The target is tRNA 2-thiouridine synthesizing protein A from Thiohalomonas denitrificans.

Target sequence: MVNWIQRMLSRKQEATVLAVPHTVTLPQTGEVTISRTLDCIGAACPRPQLLTMRVLDELEEGEVIELLSDNPATVETLPALMFSQGGTHMATLKRGDHWRIYMRKGVYEVPKKRF

Starting antibody Fv, numbered sequentially along each chain: VH: EVQLVQSGPELKKPGASVKVSCKASGYTISRSNMNWVRQAPGQGLEWMGWIYGGASIQTYADDFKGRFVFSLDTSVSTAYLQISSLKAEDTAVYYCERPGRGSNWGQGTLVTVSS VL: DIQVTQSPSSLSASVGDRVTITCITSTDPFTIVNWYQQKPGKVPKLLISGNEYLKPGVPSRFSGSGSGTDFTLTISSLQPEDVATYYCLQLYGDSKTFGQGTKVEIK

Predicted starting complex, target first:
């Protein structure tokens, strides 16, 4: 029950869900440490994009964020945003009713898709 | 401390070429984008495009497709802007800019094109 | 193709005045805008990114707001050191477009 209250407060205040650092395994990349998890479920554009820009400013070079979204426009636009902001889109994984989007601060790979 | 130091002013005739350099220190040049921005005398800022980190992938604004070429030499931590077939209207200050926290700008390079 | 229009082109105000500069962007209703300050003879400086995010070290009298195609930079109490030209920058896909600038002077 704590989770739904925390989600409700995050939406009203547009707050980042602060996550304890954890590890995920990504296709092609392998094990990756996640420094921040951004809960953008129910958020409309451009709020996920703006929050991503703010959090990337706060990170150290090479740190990775995980963003949760149920908005297809967010999924479509974040790779181009990473390209334009000098970040790296690592992966987008569908998880039931939402996507998990993984992004790294800094330029670490050639974009797989022309923007 | 991040620092971008550009090459000195250039005086050129119409039809010539020029290559402006932007030497980076305080970070790894291939891990970030490098933007180029033009400002004609007494005029506003114009975004010209960028080069995407070490991948050497460039994006140009429409007005800068053709005669303008961005490049990067990571061995000397230097970005370059080359302008060919110079015209009088190319007379401007040219800036390199590293996007991100605080945004870092070179000091500008005046290119003057006159008969 | 992308047009970004700032208003006014110039203004003159007294120290302590509230100053408002507007930026009308292209038809993308989910536009992201950055704001830059360029003092006379200096290189530009980023003040606000992501519509409203005040960069570290920028005085709190500066604020950004807006959505859709209408964006605003506000200086709550104009100071002598705020004499500058201000630019909005629209971020659109992998492209960026500056507004024409707004020159702010002290009368």
């Amino acid at each position: 029950m704590v989770n739904w209250i925390q989600r409700m407060l995050s939406r009203k205040q547009e707050a980042t869900v602060l996550a304890v650092p954890h590890t995920v395994t990504l296709p092609q990349t392998g094990e990756v440490t996640i420094s921040r998890t951004l809960d953008c479920i129910g958020a409309a554009c451009p709020r996920p994009q703006l929050l991503t820009m703010r959090v990337l400013d706060e990170l150290e070079e090479g740190e990775v964020i995980e963003l949760l979204s149920d908005n297809p426009a967010t999924v479509e636009t974040l790779p181009a945003l990473m390209f334009s902001q000098g970040g790296t889109h690592m992966a987008t994984l569908k998880r039931g009713d939402h996507w998990r989007i993984y992004m790294r601060k800094g330029v670490y790979e050639v974009p797989k898709k022309r923007f | 401390e991040v620092q971008l130091v550009q090459s000195g002013p250039e005086l050129k005739k119409p039809g010539a070429s020029v290559k402006v350099s932007c030497k980076a220190s305080g970070y790894t040049i291939s891990r970030s984008n490098m933007n180029w921005v033009r400002q004609a005398p007494g005029q506003g800022l114009e975004w010209m495009g960028w080069i995407y980190g070490g991948a050497s992938i460039q994006t140009y604004a429409d007005d800068f497709k053709g005669r303008f070429v961005f490049s990067l030499d990571t061995s000397v931590s230097t970005a370059y802007l080359q302008i060919s077939s110079l015209k009088a209207e190319d007379t401007a200050v040219y800036y390199c800019e590293r996007p991100g926290r605080g945004s870092n700008w070179g000091q500008g390079t005046l290119v003057t094109v006159s008969s | 193709d992308i047009q970004v229009t700032q208003s006014p082109s110039s203004l003159s105000a007294s120290v302590g005045d509230r100053v408002t500069i507007t930026c009308i962007t292209s038809t993308d209703p989910f536009t992201i805008v950055n704001w830059y300050q360029q003092k006379p003879g200096k290189v530009p400086k980023l003040l606000i990114s992501g519509n409203e995010y005040l960069k570290p070290g920028v005085p709190s009298r500066f604020s950004g707001s807006g959505s859709g195609t209408d964006f605003t930079l506000t200086i709550s109490s104009l100071q002598p050191e705020d004499v500058a030209t201000y630019y909005c920058l629209q971020l659109y896909g992998d492209s960026k477009t500056f507004g024409q600038g707004t020159k702010v002077e002290i009368k």

All structures and binding outcomes here are computed predictions, and none is measured in the laboratory.

## VH 31 as leucine

Could mutating VH arginine 31 to leucine tighten the predicted hold on the target? No, it is far looser. In the starting design, our baseline, Arg31 lies against target Glu61 and Tyr108 and hydrogen bonds to the Val107 backbone. Losing a positive charge near a glutamate may matter, but the mutant has no reliable pose to check.

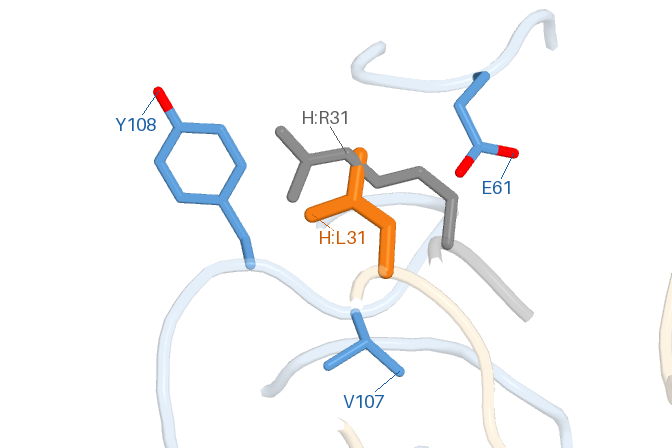
VH arginine 31 to leucine near target Glu61, Val107 and Tyr108, with the old side chain gray, the new orange and the target blue. Throughout, dashed lines are the polar contacts of just the one model drawn; only those that persist from model to model count as bonds in the text.

## VH 32, 54 and 57

Do VH serine 32 to aspartate, glycine 54 to lysine and isoleucine 57 to valine make predicted binding less effective? Yes, much less. In the baseline, Ser32 grazes target Val107, Gly54 has no consistent partner, and Ile57 rests on target Phe83. The mutant cannot be placed confidently, so the cause stays open.

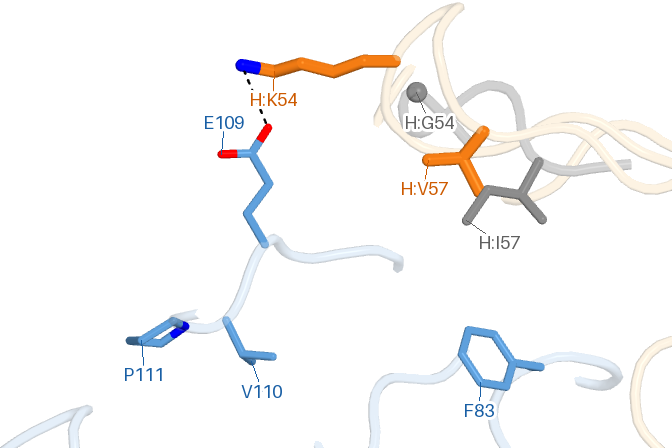
VH isoleucine 57 to valine and glycine 54 to lysine, near target Phe83, Glu109, Val110 and Pro111.

## VL 51 and 55

Is the mutant with VL asparagine 51 to phenylalanine and lysine 55 to asparagine predicted to be the better binder? No, far worse. Asn51 sits against target Leu50, and Lys55 forms a salt bridge with target Asp57. Neutral asparagine cannot replace that charge pairing, though without a dependable pose either mutation could be responsible.

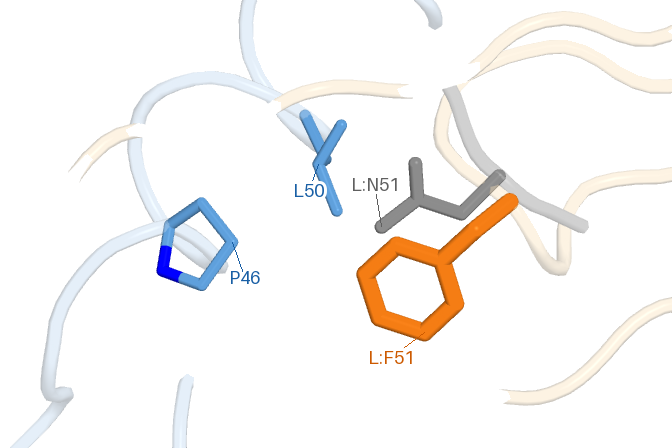
VL asparagine 51 to phenylalanine, near target Pro46 and Leu50.

## VH 54 and 101

With VH glycine 54 to alanine and arginine 101 to asparagine, would the binder lose grip? No, its predicted grip stays about the same. Position 54 makes no lasting contact either way. Arg101 lies along target Asp57 and Glu58, bonding to their backbones; Asn101 hydrogen bonds to target Asp57 and Lys105, and VL Phe30 gains contact with target Thr77. This looks like an even trade, and the baseline stays.

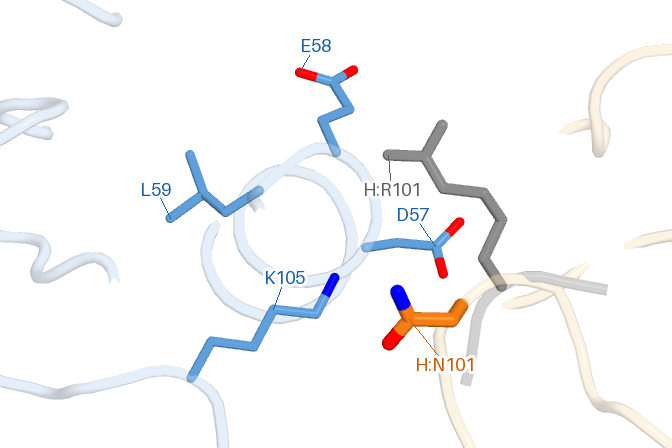
VH arginine 101 to asparagine, near target Asp57, Glu58, Leu59 and Lys105.

## VL 50

What is the expected effect of VL glycine 50 to tyrosine? Binding is expected to fall sharply. Gly50 just brushes target Leu50 and Met53. There may be no room for a ring against this helix, although the mutant yields no trustworthy pose.

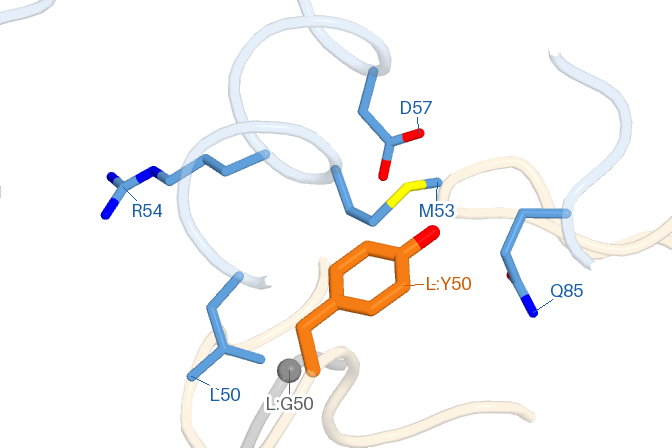
VL glycine 50 to tyrosine, near target Leu50, Met53, Arg54, Asp57 and Gln85.

## VH 31 as tyrosine

Could VH arginine 31 to tyrosine give a tighter hold? No, the modelled hold is far looser, with no reliable pose. As with leucine, a neutral side chain alone fails to stand in for arginine beside target Glu61 and Tyr108 in this baseline.

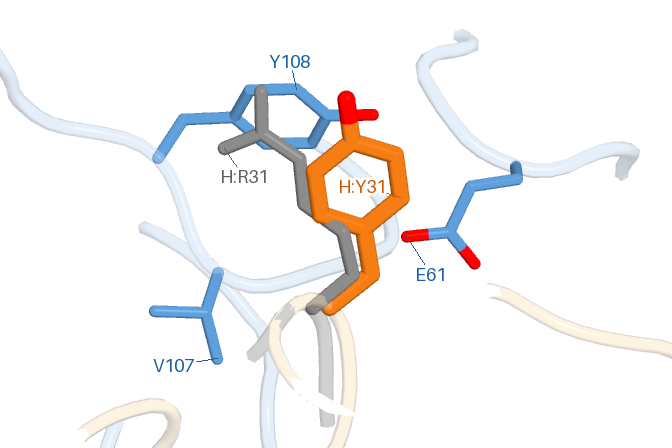
VH arginine 31 to tyrosine, near target Glu61, Val107 and Tyr108.

## VH 31, 32 and 53

Does combining VH arginine 31 to tyrosine, serine 32 to asparagine and glycine 53 to histidine make the binder less effective? Yes, predicted binding is much poorer. All three original residues touch target Val107, the last two only lightly. Enlarging those two does not rescue Tyr31, and the pose remains uncertain.

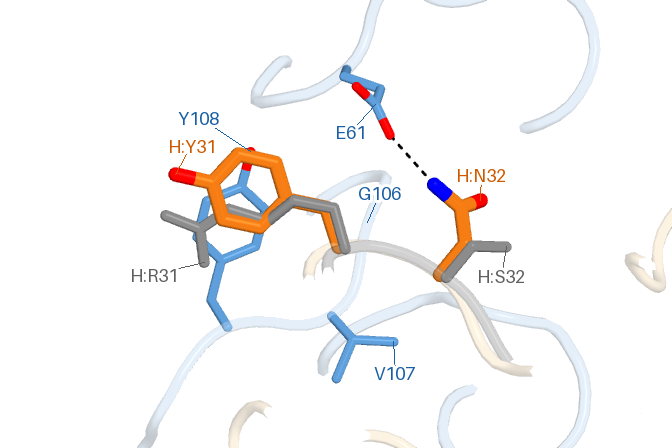
VH arginine 31 to tyrosine and serine 32 to asparagine, near target Glu61, Gly106, Val107 and Tyr108.

## VH 33 and 100, VL 94

Do VH asparagine 33 to glycine, VH glycine 100 to histidine and VL aspartate 94 to serine make a better predicted binder? No, a far worse one. Asn33 hydrogen bonds to the target's Phe83 backbone, Gly100 skims target Asp57, and Asp94 meets target Phe83 and Phe115. Glycine cannot supply a side-chain bond, a plausible cost, but no convincing pose emerges.

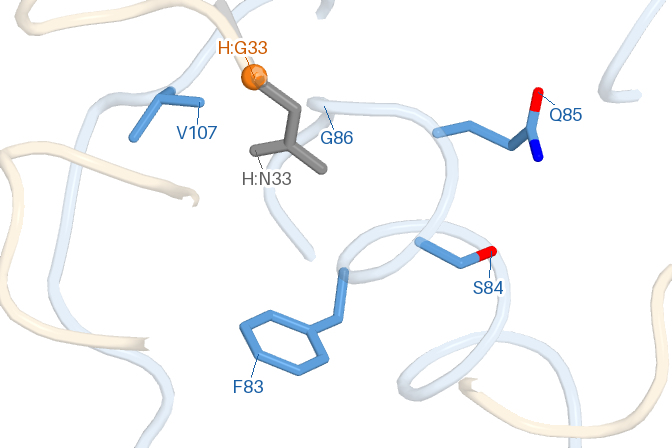
VH asparagine 33 to glycine, laid onto the baseline's pose, near target Phe83, Ser84, Gln85, Gly86 and Val107.

## VH 32 and 52, VL 53

Would VH serine 32 to leucine, VH tyrosine 52 to valine and VL tyrosine 53 to asparagine loosen the grip? Yes, greatly, by prediction, and the pose becomes unreliable. Tyr52 covers target Phe83, Val107 and Pro111 and bonds to the Gly87 backbone, while Tyr53 leans on target Arg54. Shorter replacements probably cannot reach as far, and Leu32 may add crowding.

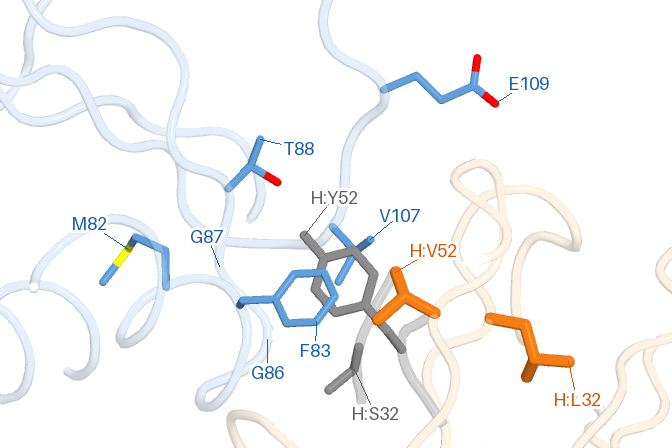
VH tyrosine 52 to valine and serine 32 to leucine, near target Met82, Phe83, Gly86, Gly87, Thr88 and Val107.

## VH 31 and 52, VL 30

What should we expect from VH arginine 31 to leucine, VH tyrosine 52 to arginine and VL phenylalanine 30 to serine? Binding is expected to improve, and this mutant becomes the baseline.

Arg52 still lies against target Phe83 and Val107, but hydrogen bonds to Thr88 and the backbones of both Phe83 and Gly87. Arginine's long stem and multiple donors seem suited to this site. Leu31 keeps contact with target Glu61 and Tyr108 and the backbone-to-backbone bond with Val107. Ser30 gives up phenylalanine's packing on target Cys45 and Pro46, and VL Asp94 leaves target Phe83. Since Leu31 alone fares badly, its companions apparently compensate, though neither is tested singly.

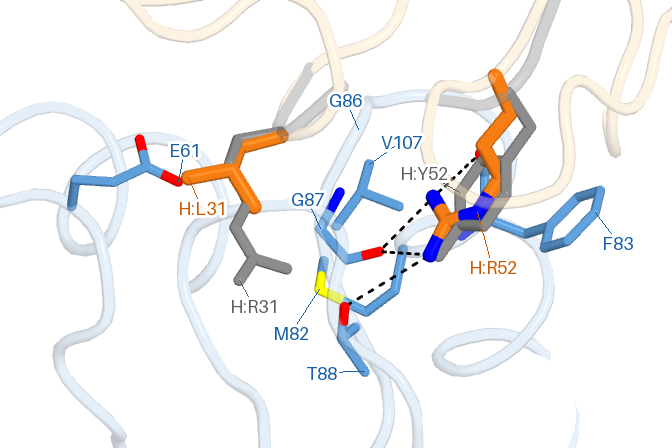
VH tyrosine 52 to arginine and arginine 31 to leucine, near target Glu61, Phe83, Gly87, Thr88 and Val107.

## VH 99 and VL 55

Could VH proline 99 to valine and VL lysine 55 to arginine tighten the hold? Yes, the predicted hold is tighter, and both mutations join the baseline. Neither Pro99 nor, by now, Lys55 has a stable partner. Arg55 restores the salt bridge to target Asp57, perhaps through its longer reach, and Val99 lightly touches target Gln85. The gain comes despite VH Arg101 nearing the like charge of target Lys105.

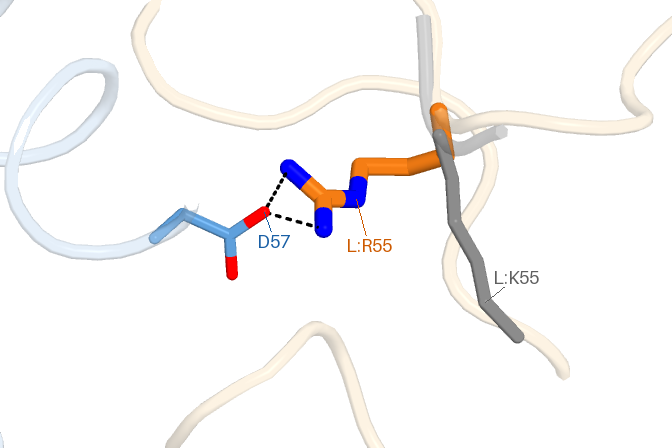
VL lysine 55 to arginine, near target Asp57.

## VH 30, 53 and 100

Do VH serine 30 to alanine, glycine 53 to leucine and glycine 100 to valine render the binder less effective? Yes, predicted binding is far weaker. Ala30 still grazes target Val107, but Leu53 loses that touch. Val100 brushes target Glu61 rather than Asp57, and VH Leu31 comes off Glu61. Bulk replacing the glycines may distort the loops, though these small contact changes hardly explain so large a drop.

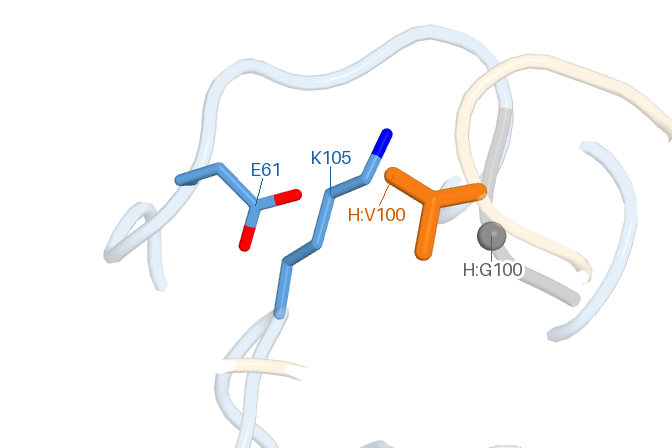
VH glycine 100 to valine, near target Glu61 and Lys105.

## VH 52 and 101, VL 94

Is the mutant with VH arginine 52 to glutamine, VH arginine 101 to glycine and VL aspartate 94 to glutamate predicted to bind better? No, far worse. Gln52 keeps the packing on target Phe83 and Val107 but none of arginine's hydrogen bonds. Gly101 forfeits a salt bridge to target Glu60 and a bond to the Leu59 backbone. VH Asn33 loses its bond to target Ser84, and VH Ile57 slips off Phe83. New contacts, from Glu94 to target Phe83 and VL Lys96 to the Ser84 backbone, evidently fall short.

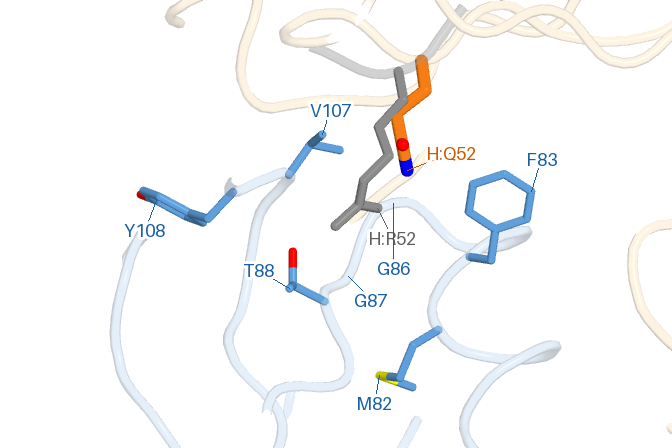
VH arginine 52 to glutamine, near target Met82, Phe83, Gly86, Gly87, Thr88 and Val107.

## VL 94

Would VL aspartate 94 to leucine cost the binder grip? No, its predicted grip tightens, and the mutation enters the baseline. Asp94 only skims target Ser84, whereas Leu94 nestles against target Ala80 and Phe83. This lone mutation earns the credit, probably because a nonpolar helix surface suits leucine better than a charge that prefers water.

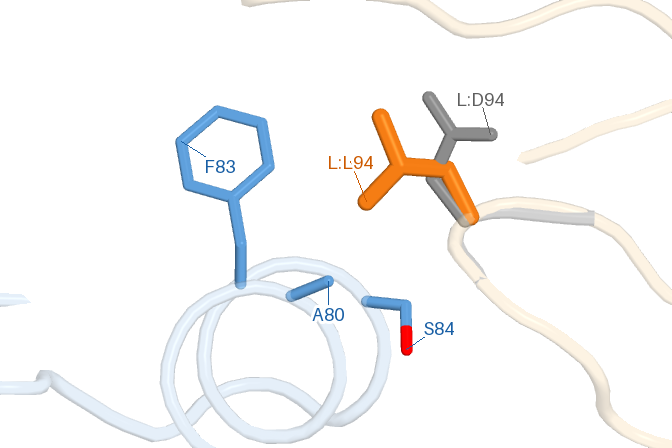
VL aspartate 94 to leucine, near target Ala80, Phe83 and Ser84.

## VH 31, 32 and 53 revisited

How are VH leucine 31 to serine, serine 32 to isoleucine and glycine 53 to glutamate expected to affect binding? They are expected to diminish it greatly. Ser31 touches target Val107 but loses the backbone bond and the packing on Glu61 and Tyr108, perhaps being too short. Ile32 finds no partner, and Glu53 makes only glancing contacts. Hydrogen bonds from VH Asn33 to target Ser84 and VL Lys96 to target Gln85 also vanish, although VL Ile32 gains target Gln49.

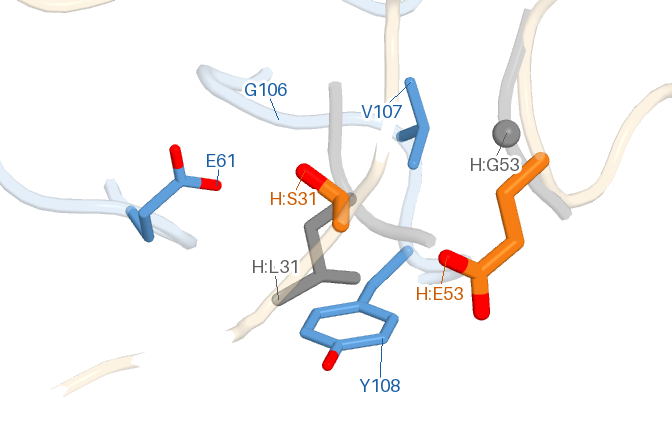
VH leucine 31 to serine and glycine 53 to glutamate, near target Glu61, Gly106, Val107 and Tyr108.

## VH 30, 33 and 54

Could VH serine 30 to threonine, asparagine 33 to phenylalanine and glycine 54 to asparagine give a tighter hold? No, the computed hold is far looser. Phe33 lies on target Gln85 and Gly86 but cannot make asparagine's bonds to the Phe83 and Ser84 backbones. VH Arg52 also loses its bonds to target Gly87 and Thr88. Thr30 changes little, and Asn54's added packing on target Val107 apparently cannot offset the broken network.

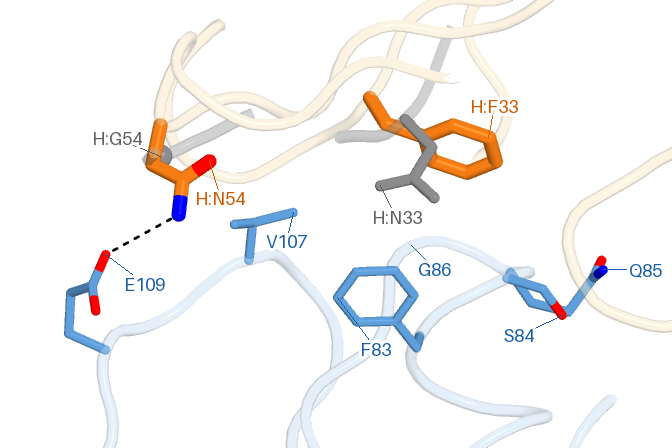
VH asparagine 33 to phenylalanine and glycine 54 to asparagine, near target Phe83, Ser84, Gln85, Gly86 and Val107.

## VL 31

Does VL threonine 31 to isoleucine make the binder less effective? No, it is predicted to be about equally effective. Both residues merely graze target Pro46, so extra nonpolar surface probably has little to cover. A few contacts appear elsewhere without clear benefit, and the baseline stays.

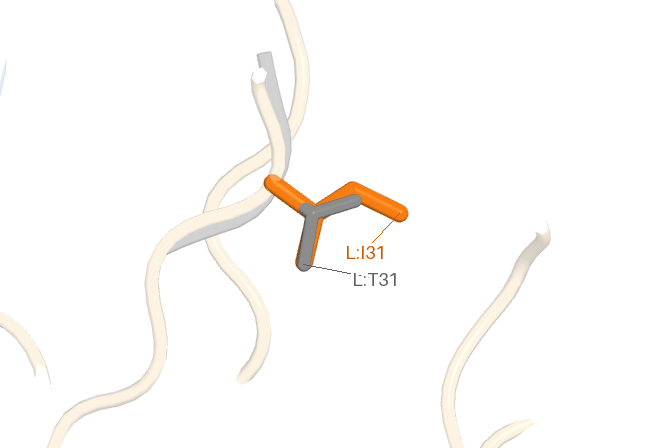
VL threonine 31 to isoleucine, with no target residue close enough to be drawn.

## What this target wants

The best design carries VH Leu31, Arg52 and Val99 and VL Ser30, Arg55 and Leu94. It has a confidently modelled interface and is predicted to bind far better than the start.

Final sequence: VH: EVQLVQSGPELKKPGASVKVSCKASGYTISLSNMNWVRQAPGQGLEWMGWIRGGASIQTYADDFKGRFVFSLDTSVSTAYLQISSLKAEDTAVYYCERVGRGSNWGQGTLVTVSS VL: DIQVTQSPSSLSASVGDRVTITCITSTDPSTIVNWYQQKPGKVPKLLISGNEYLRPGVPSRFSGSGSGTDFTLTISSLQPEDVATYYCLQLYGLSKTFGQGTKVEIK

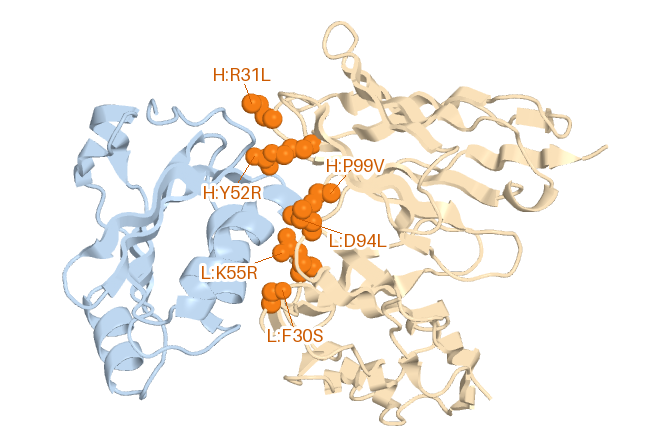
The final complex, target pale blue and binder pale orange, with side chains that differ from the start as orange spheres.

The predictions favor surrounding target Phe83 with VH Trp50, Arg52 and Ile57 and a nonpolar VL 94, the best isolated lesson. They favor hydrogen-bond donors, VH Asn33 and Arg52, for the target's backbone from Phe83 to Gly87. Target Asp57 suits a long positive side chain at VL 55, while VL Ile32, Asn51 and Tyr53 cover the same helix. VH 31 seems to need enough length to reach target Glu61 and Tyr108, with leucine working only alongside other mutations.

The predictions disfavor tyrosine at VL 50 and removing the donors at VH 33 or 52. Enlarging VH Ser32, Gly53 or Gly100 also looks risky, although those mutations are only tested in groups.